# Substitutions in a minibinder against a VapC family toxin

The target is a type II toxin-antitoxin system VapC family toxin from Cyanophyceae.

Target sequence: MSYVTTWCVITEACHILLKRTGTNAQQTFIHSLEIGAFEVFDLKVQDGKRISELMNQYSSLPMDLADASLIILAEHLGHGRILSVPAIKINHSVKRQKEE

Starting binder: MSLAEEMLRRYQEAVRRGRREGDKLSRNELITLALAFMIIFMAYSEKRFRRELSKIFDEYFDKILETDDEEEIERLFKEALRRMEEVEERGRRQ

In silico complex, binder last:
């Protein structure tokens, strides 16, 4: 099973859906997790140190929690596995990835 | 596989999985899935592109919300992803 996103990004999606379309869309989105639409990576408390280091390293961007969470996911999955996506998030200042 | 192609593939897989479980996805569920995958696409994008991607999202948000037809929802979703991908491709060449 391959993760496509993180709970941090899900929180952002919920915020947008709630604000723009109301409660029903947010609830529907969360319920869609049951059908496996989104395989969501769960950050752990132990990731906090790495997240803080990333935020410091990329402080000129700046890097928010959702950005950092996708880098953590990339490190978990290994470069180039399904999407090559985490390198895309880092592209803001460092370019490394081609679409596969 | 590009990010856009991956988002579309996951959308299509979710639709198929819902059908296999005996419950065809409702219009609201299809709309929400398409919008959510566009949001996930934008979360993976570089911050320098997000203003332009947000304009595309807003345009297709309105179009998709007005649609009753499953095939049209998917068509609009594909089109939105293609346009978002074009923004990134153009921007990376600069």
């Amino acid at each position: 099973m391959s993760y496509v996103t993180t709970w941090c990004v899900i929180t952002e999606a919920c915020h947008i859906l709630l604000k723009r379309t109301g409660t029903n869309a947010q609830q529907t989105f969360i319920h869609s997790l049951e059908i496996g639409a989104f395989e969501v990576f769960d950050l752990k408390v132990q990731d906090g140190k790495r997240i803080s280091e990333l935020m410091n390293q990329y402080s000129s961007l700046p890097m928010d929690l959702a950005d950092a969470s996708l880098i953590i996911l990339a490190e978990h999955l290994g470069h180039g596995r399904i999407l090559s996506v985490p390198a895309i998030k880092i592209n803001h200042s460092v370019k490394r990835q081609k679409e596969e | 596989m590009s990010l856009a192609e991956e988002m579309l593939r996951r959308y299509q897989e979710a639709v198929r999985r819902g059908r296999r479980e005996g419950d065809k996805l409702s219009r609201n569920e299809l709309i929400t899935l398409a919008l959510a995958f566009m949001i996930i696409f934008m979360a993976y994008s570089e911050k320098r592109f997000r203003r332009e991607l947000s304009k595309i999202f807003d345009e297709y948000f309105d179009k998709i919300l007005e649609t009753d037809d499953e095939e049209e929802i998917e068509r609009l979703f594909k089109e939105a992803l293609r346009r978002m991908e074009e923004v990134e491709e153009r921007g990376r060449r600069q």

Every structure and binding change below is a computational prediction, not an observation.

## Helix 1 and the target's N-terminal region

E6→K reverses the charge of a binder residue that only grazes target I82. My guess, from the modelling, is that it weakens binding. K6 reaches target V85 and its neighbours settle against target Y3, but binder R10, A14 and R17 lose contacts with target V4, A37 and G36. Those losses may outweigh the gains. The starting design remains the incumbent.

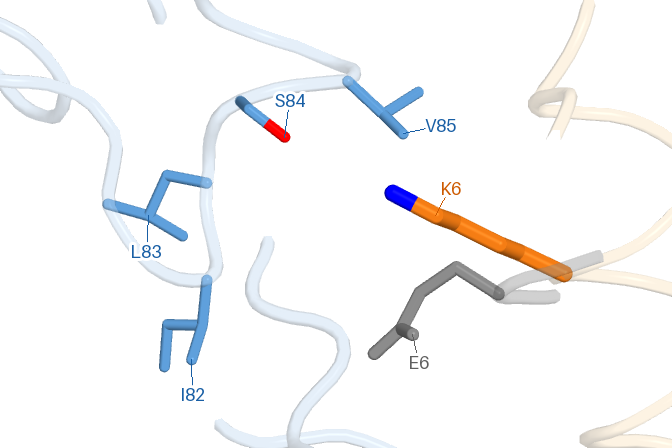
E6→K beside target I82, L83, S84 and V85, with the old side chain gray, the new one orange and target residues blue. Dashes in these pictures mark polar contacts in a single prediction; some don't hold up in repeat predictions, and the text doesn't count them.

R10→I replaces an arginine that hydrogen-bonds to target S2 and rests on V4. It seems to diminish predicted affinity sharply, and no reliable pose emerges. A short, branched hydrocarbon probably cannot replace arginine's reach and hydrogen-bond donors.

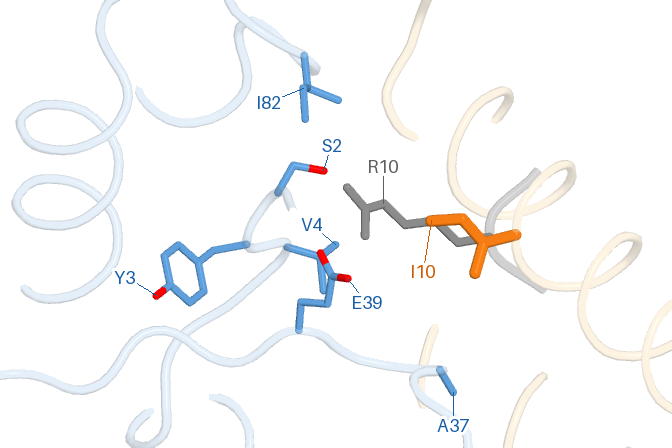
R10→I, laid onto the incumbent's pose, near target S2, Y3, V4 and A37.

R17→Q + F37→V alters an arginine bonded to the backbone of target I35 and G36, and a ring lying against target F38. Predicted affinity goes down, and the pose is uncertain. Both side chains shrink, so either could fall short of its partner.

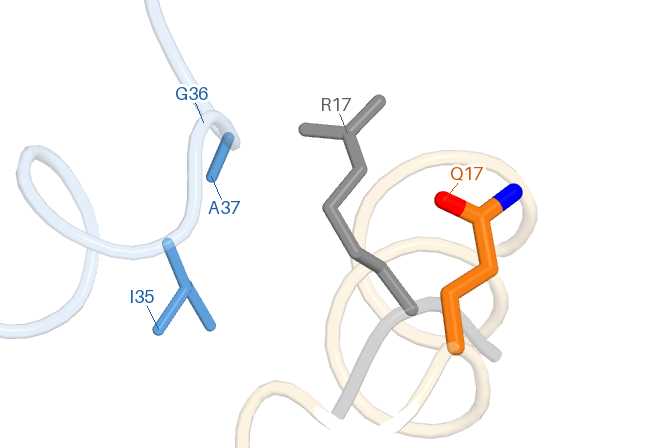
R17→Q beside target I35, G36 and A37.

## Helix 3 and the loop before it

D58→L removes the binder's salt bridge to target R20. The modelled L58 form grips the target far less tightly and cannot be placed with confidence. Leucine offers the arginine no countercharge, which suggests that this ion pair matters.

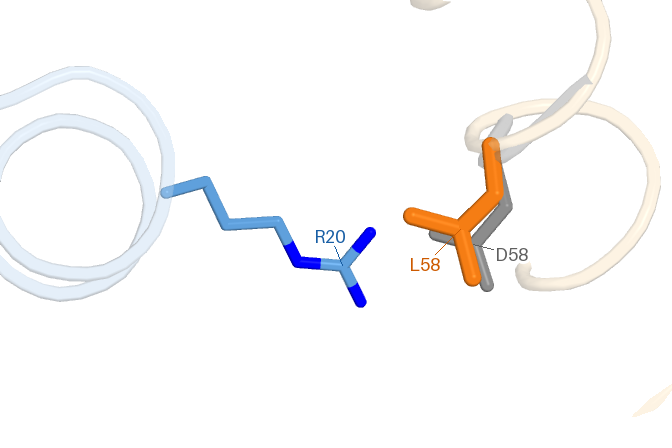
D58→L, laid onto the incumbent's pose, with target R20.

S45→D + F57→Y changes a loop serine that brushes target K89 and a phenylalanine resting on target I16. Should the binder carry both, its affinity is expected to fall steeply. No trustworthy pose results. A hydroxyl may suit the hydrophobic I16 contact poorly, but the new charge could equally be responsible.

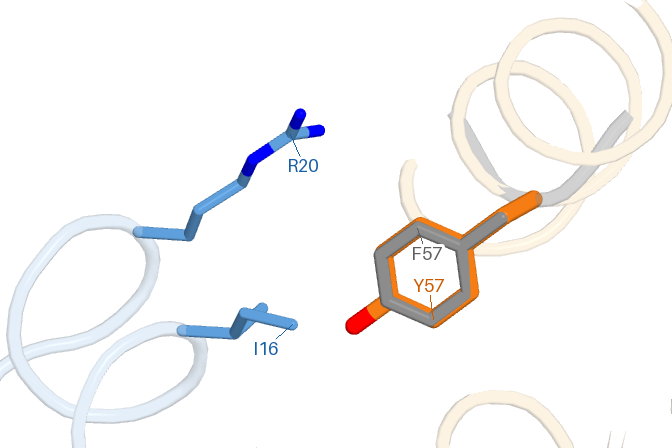
F57→Y, laid onto the incumbent's pose, with target I16 and R20.

## Helices 1 and 2 across the target's face

M7→W + A14→L + N28→E replaces residues touching target V4, A37 and, faintly, T28, respectively. With these applied, computed binding is enhanced, and the variant becomes the incumbent. The pose shifts: W7 spreads over target Y3, A37 and F38, L14 meets G36, and E28 has no lasting partner. Binder Y11 also gains target S32 and I35. Broader hydrophobic coverage is a plausible reason, though no single substitution can be credited.

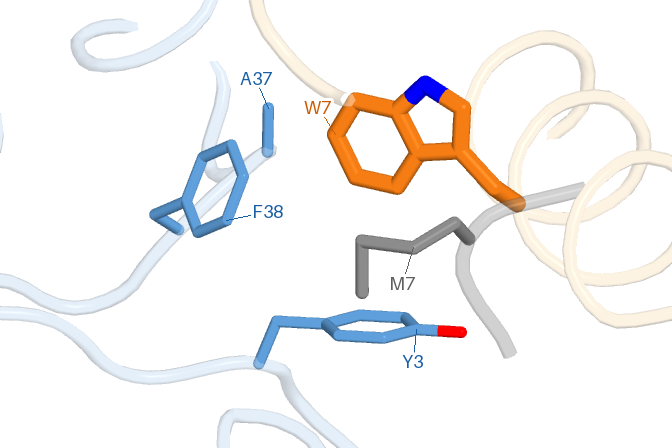
M7→W, with the old binder laid onto the new pose, near target Y3, A37 and F38.

Y44→N shortens a helix 2 residue that hydrogen-bonds to target T5 and the V4 backbone and lies against L70, A87 and I88. My reading of the prediction is that this weakens binding. N44 touches only target P86, the pose moves, and binder R10 loses its bond to target M1. In this setting, the ring may help hold the binder's orientation.

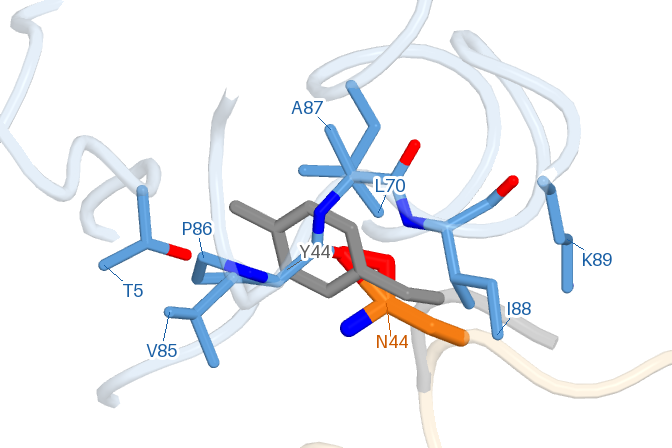
Y44→N among target T5, L70, P86, A87 and I88.

F37→W enlarges the binder ring that contacts target Y3 and F38. It appears to diminish modelled affinity. W37 keeps F38 but loses Y3, and binder Y11 leaves target S32, I35 and A37. The larger indole may fit this spot less well.

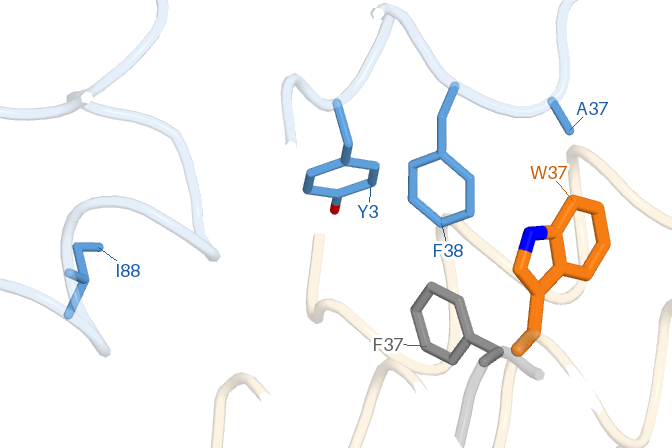
F37→W near target Y3, A37, F38 and I88.

R10→L + L14→F changes an arginine that lies on target Y3 and bonds to the M1, G36 and A37 backbone, along with a leucine touching target G36. Predicted affinity drops. In a shifted pose, F14 covers G36 and A37, while L10 keeps Y3 but none of the hydrogen bonds. Their loss would fit the earlier isoleucine result, although F14 may contribute.

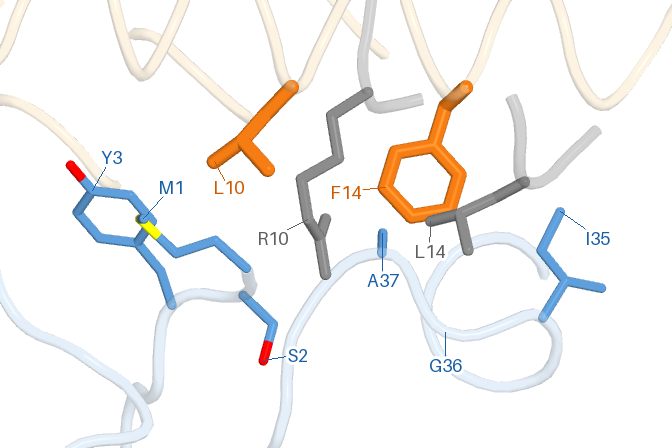
R10→L + L14→F beside target M1, Y3, G36 and A37.

E29→M replaces a helix 2 glutamate that hardly reaches target T28. The M29 form is predicted to grip more tightly and becomes the incumbent. Methionine lies along target T28, H31, S32 and I35, where a flexible, uncharged chain can probably bury more surface than a carboxylate. Binder Y11 loses S32 and I35 here too, so those contacts seem dispensable.

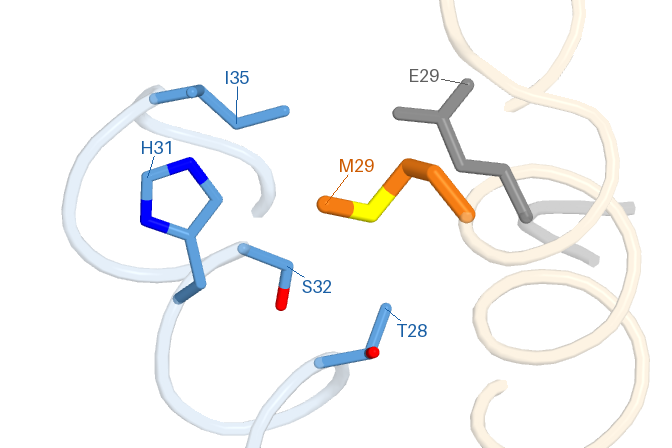
E29→M against target T28, H31, S32 and I35.

## The edges of the interface

R17→L + E46→N alters the arginine bonded to the target I35 backbone and a loop glutamate resting on target K89. Should the binder carry this pair, its computed affinity will fall a long way. L17 only skims I35, binder M29 loses that residue, and N46 turns to target R96 and E100. Weaker anchoring at I35 or the loss of an acid near K89 could explain it.

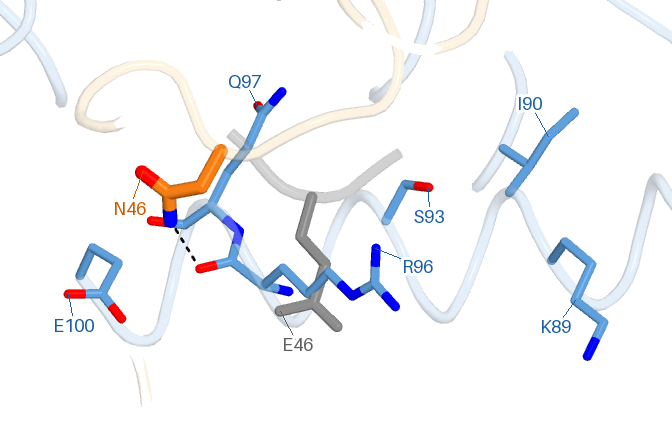
E46→N near target K89, R96 and E100.

R10→Q + M29→E + F61→Y changes three binder residues: R10 on target Y3 and the G36 and A37 backbone, M29 along T28 to I35, and F61 on R20 and T21. With all three applied, modelled binding is reduced. Y61 adds hydrogen bonds to target R20 and T21, but Q10 trades its backbone partners for M1, and E29 keeps only T28. Undoing the methionine gain probably accounts for part of the decline.

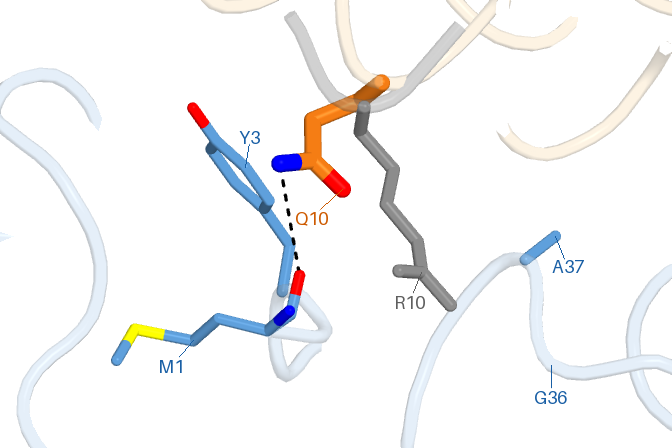
R10→Q beside target M1, Y3, G36 and A37.

E6→K returns, this time with E6 resting on target Y3. My expectation from the model is that it strengthens binding, and it joins the incumbent. K6 contacts target M1 and Y3 and bonds to the S2 backbone, while binder E13 gains a hydrogen bond to Y3. The same substitution lost ground in the starting design. The intervening changes seem to have brought the lysine within reach of a backbone partner.

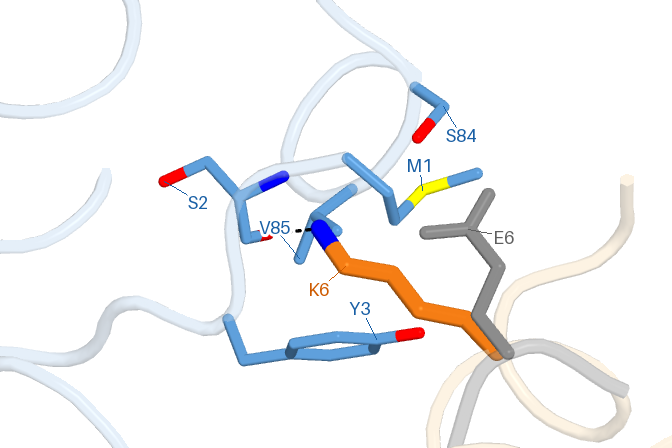
E6→K near target M1, S2 and Y3.

F61→Y + E74→K modifies the ring on target R20 and T21 and a helix 4 residue with no stable target contact. The pair seems to leave predicted affinity about intact, and the incumbent stays. Y61 keeps R20 and hydrogen-bonds to T21, while K74 finds no partner. The new bond may simply repay the cost of taking a hydroxyl out of water.

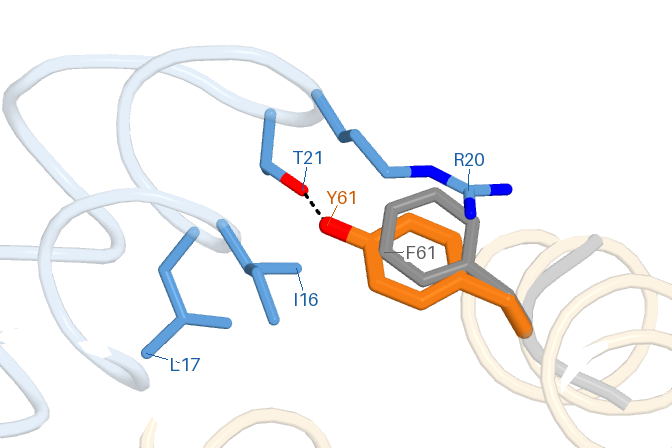
F61→Y with target I16, L17, R20 and T21.

L3→I + S45→E + R50→Y replaces two residues that graze target V85 and K89, and an arginine salt-bridged to target D67. Predicted affinity goes down sharply. None of the new side chains holds a contact, the pose shifts, and binder K6, W7 and E13 lose contacts with target S2, F38 and Y3. The missing salt bridge is one candidate, but the disruption extends well beyond it.

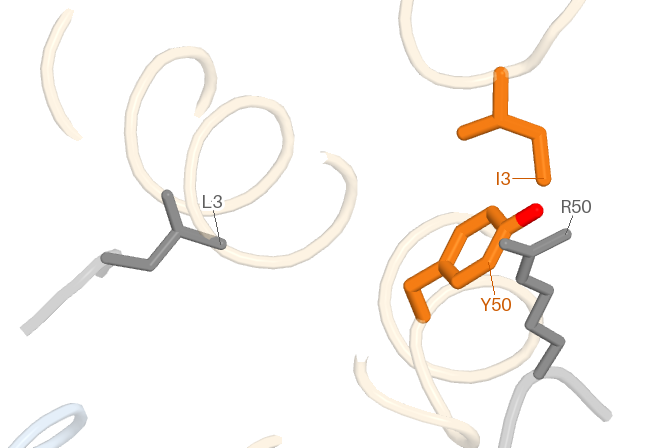
L3→I + R50→Y, with the old binder laid onto the new pose and no target residue close enough to draw.

## Aromatic contacts and the central helix

Y44→N + F61→L removes two binder rings. Y44 bonds to the target V4 backbone and touches L70, V85 and P86, while F61 rests on R20 and T21. This form grips the target more tightly in the model and becomes the incumbent. N44 retains only L70, and L61 only R20, so the contacts do not explain the gain. Y44→N alone was unfavourable earlier. Either L61 or the intervening substitutions could make the difference, and no pose shift accompanies it this time.

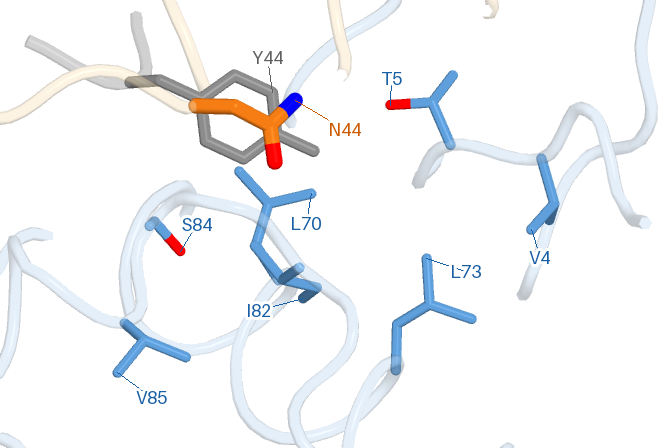
Y44→N near target V4, T5, L70 and V85.

M29→Y + R50→W + D58→Q replaces the methionine along target T28 to I35, an arginine now without a steady partner, and the aspartate paired with target R20. Should the binder carry these, its affinity is predicted to plunge, with no dependable pose. Neutralising D58 echoes the leucine result, though either bulky ring could also interfere.

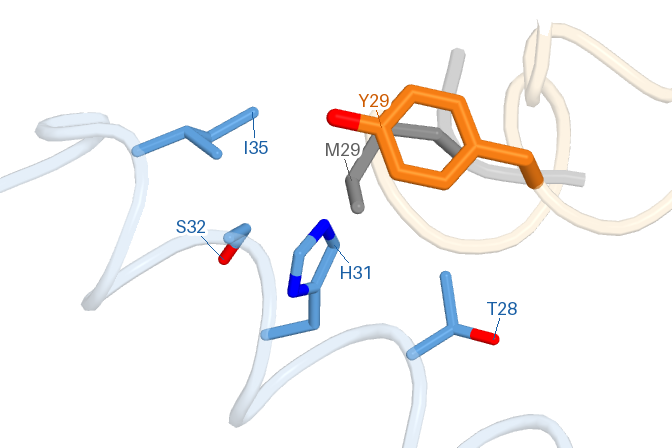
M29→Y with target T28, H31, S32 and I35.

R10→Q + F37→L + F49→Y changes the arginine on target Y3, G36 and A37, the ring on target F38, and a residue with no lasting target contact. With these applied, computed binding is greatly reduced. Q10 keeps the A37 bond but loses G36, L37 still touches F38, and Y49 remains unpaired. The pose shifts, and binder W7 leaves target Y3 and F38 for L83. Shrinking positions 10 and 37 together may unseat the aromatic cluster.

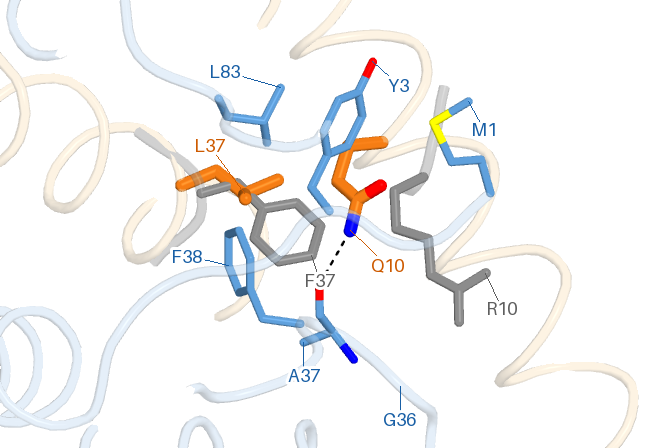
R10→Q + F37→L among target Y3, G36, A37, F38 and L83.

A36→S adds a hydroxyl to a helix 2 alanine facing target F29. My guess from the prediction is that binding is essentially unchanged. S36 keeps the same contact, presumably because it is still small enough to fit. The incumbent retains alanine.

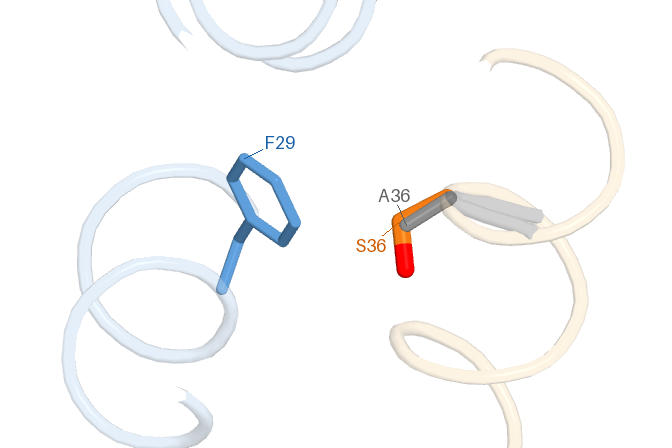
A36→S against target F29.

## What the target wants from a binder

The best design carries E6→K + M7→W + A14→L + N28→E + E29→M + Y44→N + F61→L. It is predicted to bind far better than the starting design, and its modelled interface is confident.

Final binder: MSLAEKWLRRYQELVRRGRREGDKLSREMLITLALAFMIIFMANSEKRFRRELSKIFDEYLDKILETDDEEEIERLFKEALRRMEEVEERGRRQ

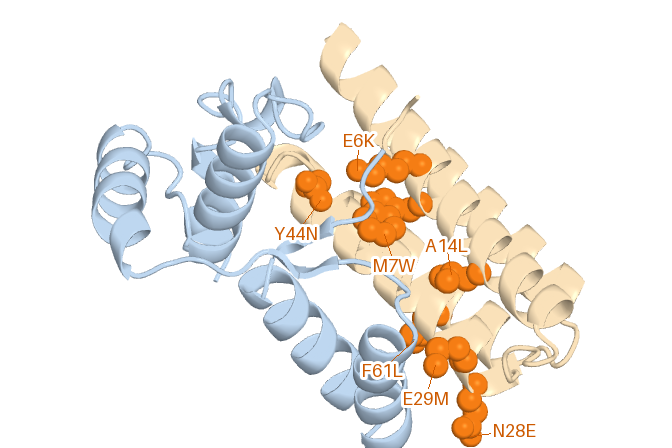
The whole final complex, with the target pale blue, the binder pale orange and side chains that differ from the start as orange spheres.

On helix 1, the predictions favour long hydrogen-bond donors that reach the target's backbone: R10 for G36 and A37, R17 for I35 and, once the surrounding helix is suitably placed, K6 for S2. Every variant replacing R10 or R17 fares worse, although only R10→I tests one alone. Binder W7 and F37 supply aromatic packing around target Y3 and F38, with L14 against target A37.

On helix 2, they favour flexible, nonpolar M29 along target T28 to I35, and a small residue at position 36 facing target F29. Binder L35, I39, I40 and A43 form an untested hydrophobic strip over target L17, I16, A13, T5 and V9.

On helix 3, they favour an acid at position 58 opposite target R20, flanked by nonpolar F57 and L61. Binder K47 pairs with target D64 and D67 but is also untested. Positions 44 and 61 need not be aromatic, though N44 appears in a gain only alongside L61, after other changes.

The predictions argue against neutralising D58, shortening the helix 1 arginines, restoring glutamate at position 29 or enlarging F37 to tryptophan. They also favour judging each substitution in its current setting, since K6 is a liability in one design and an asset in another.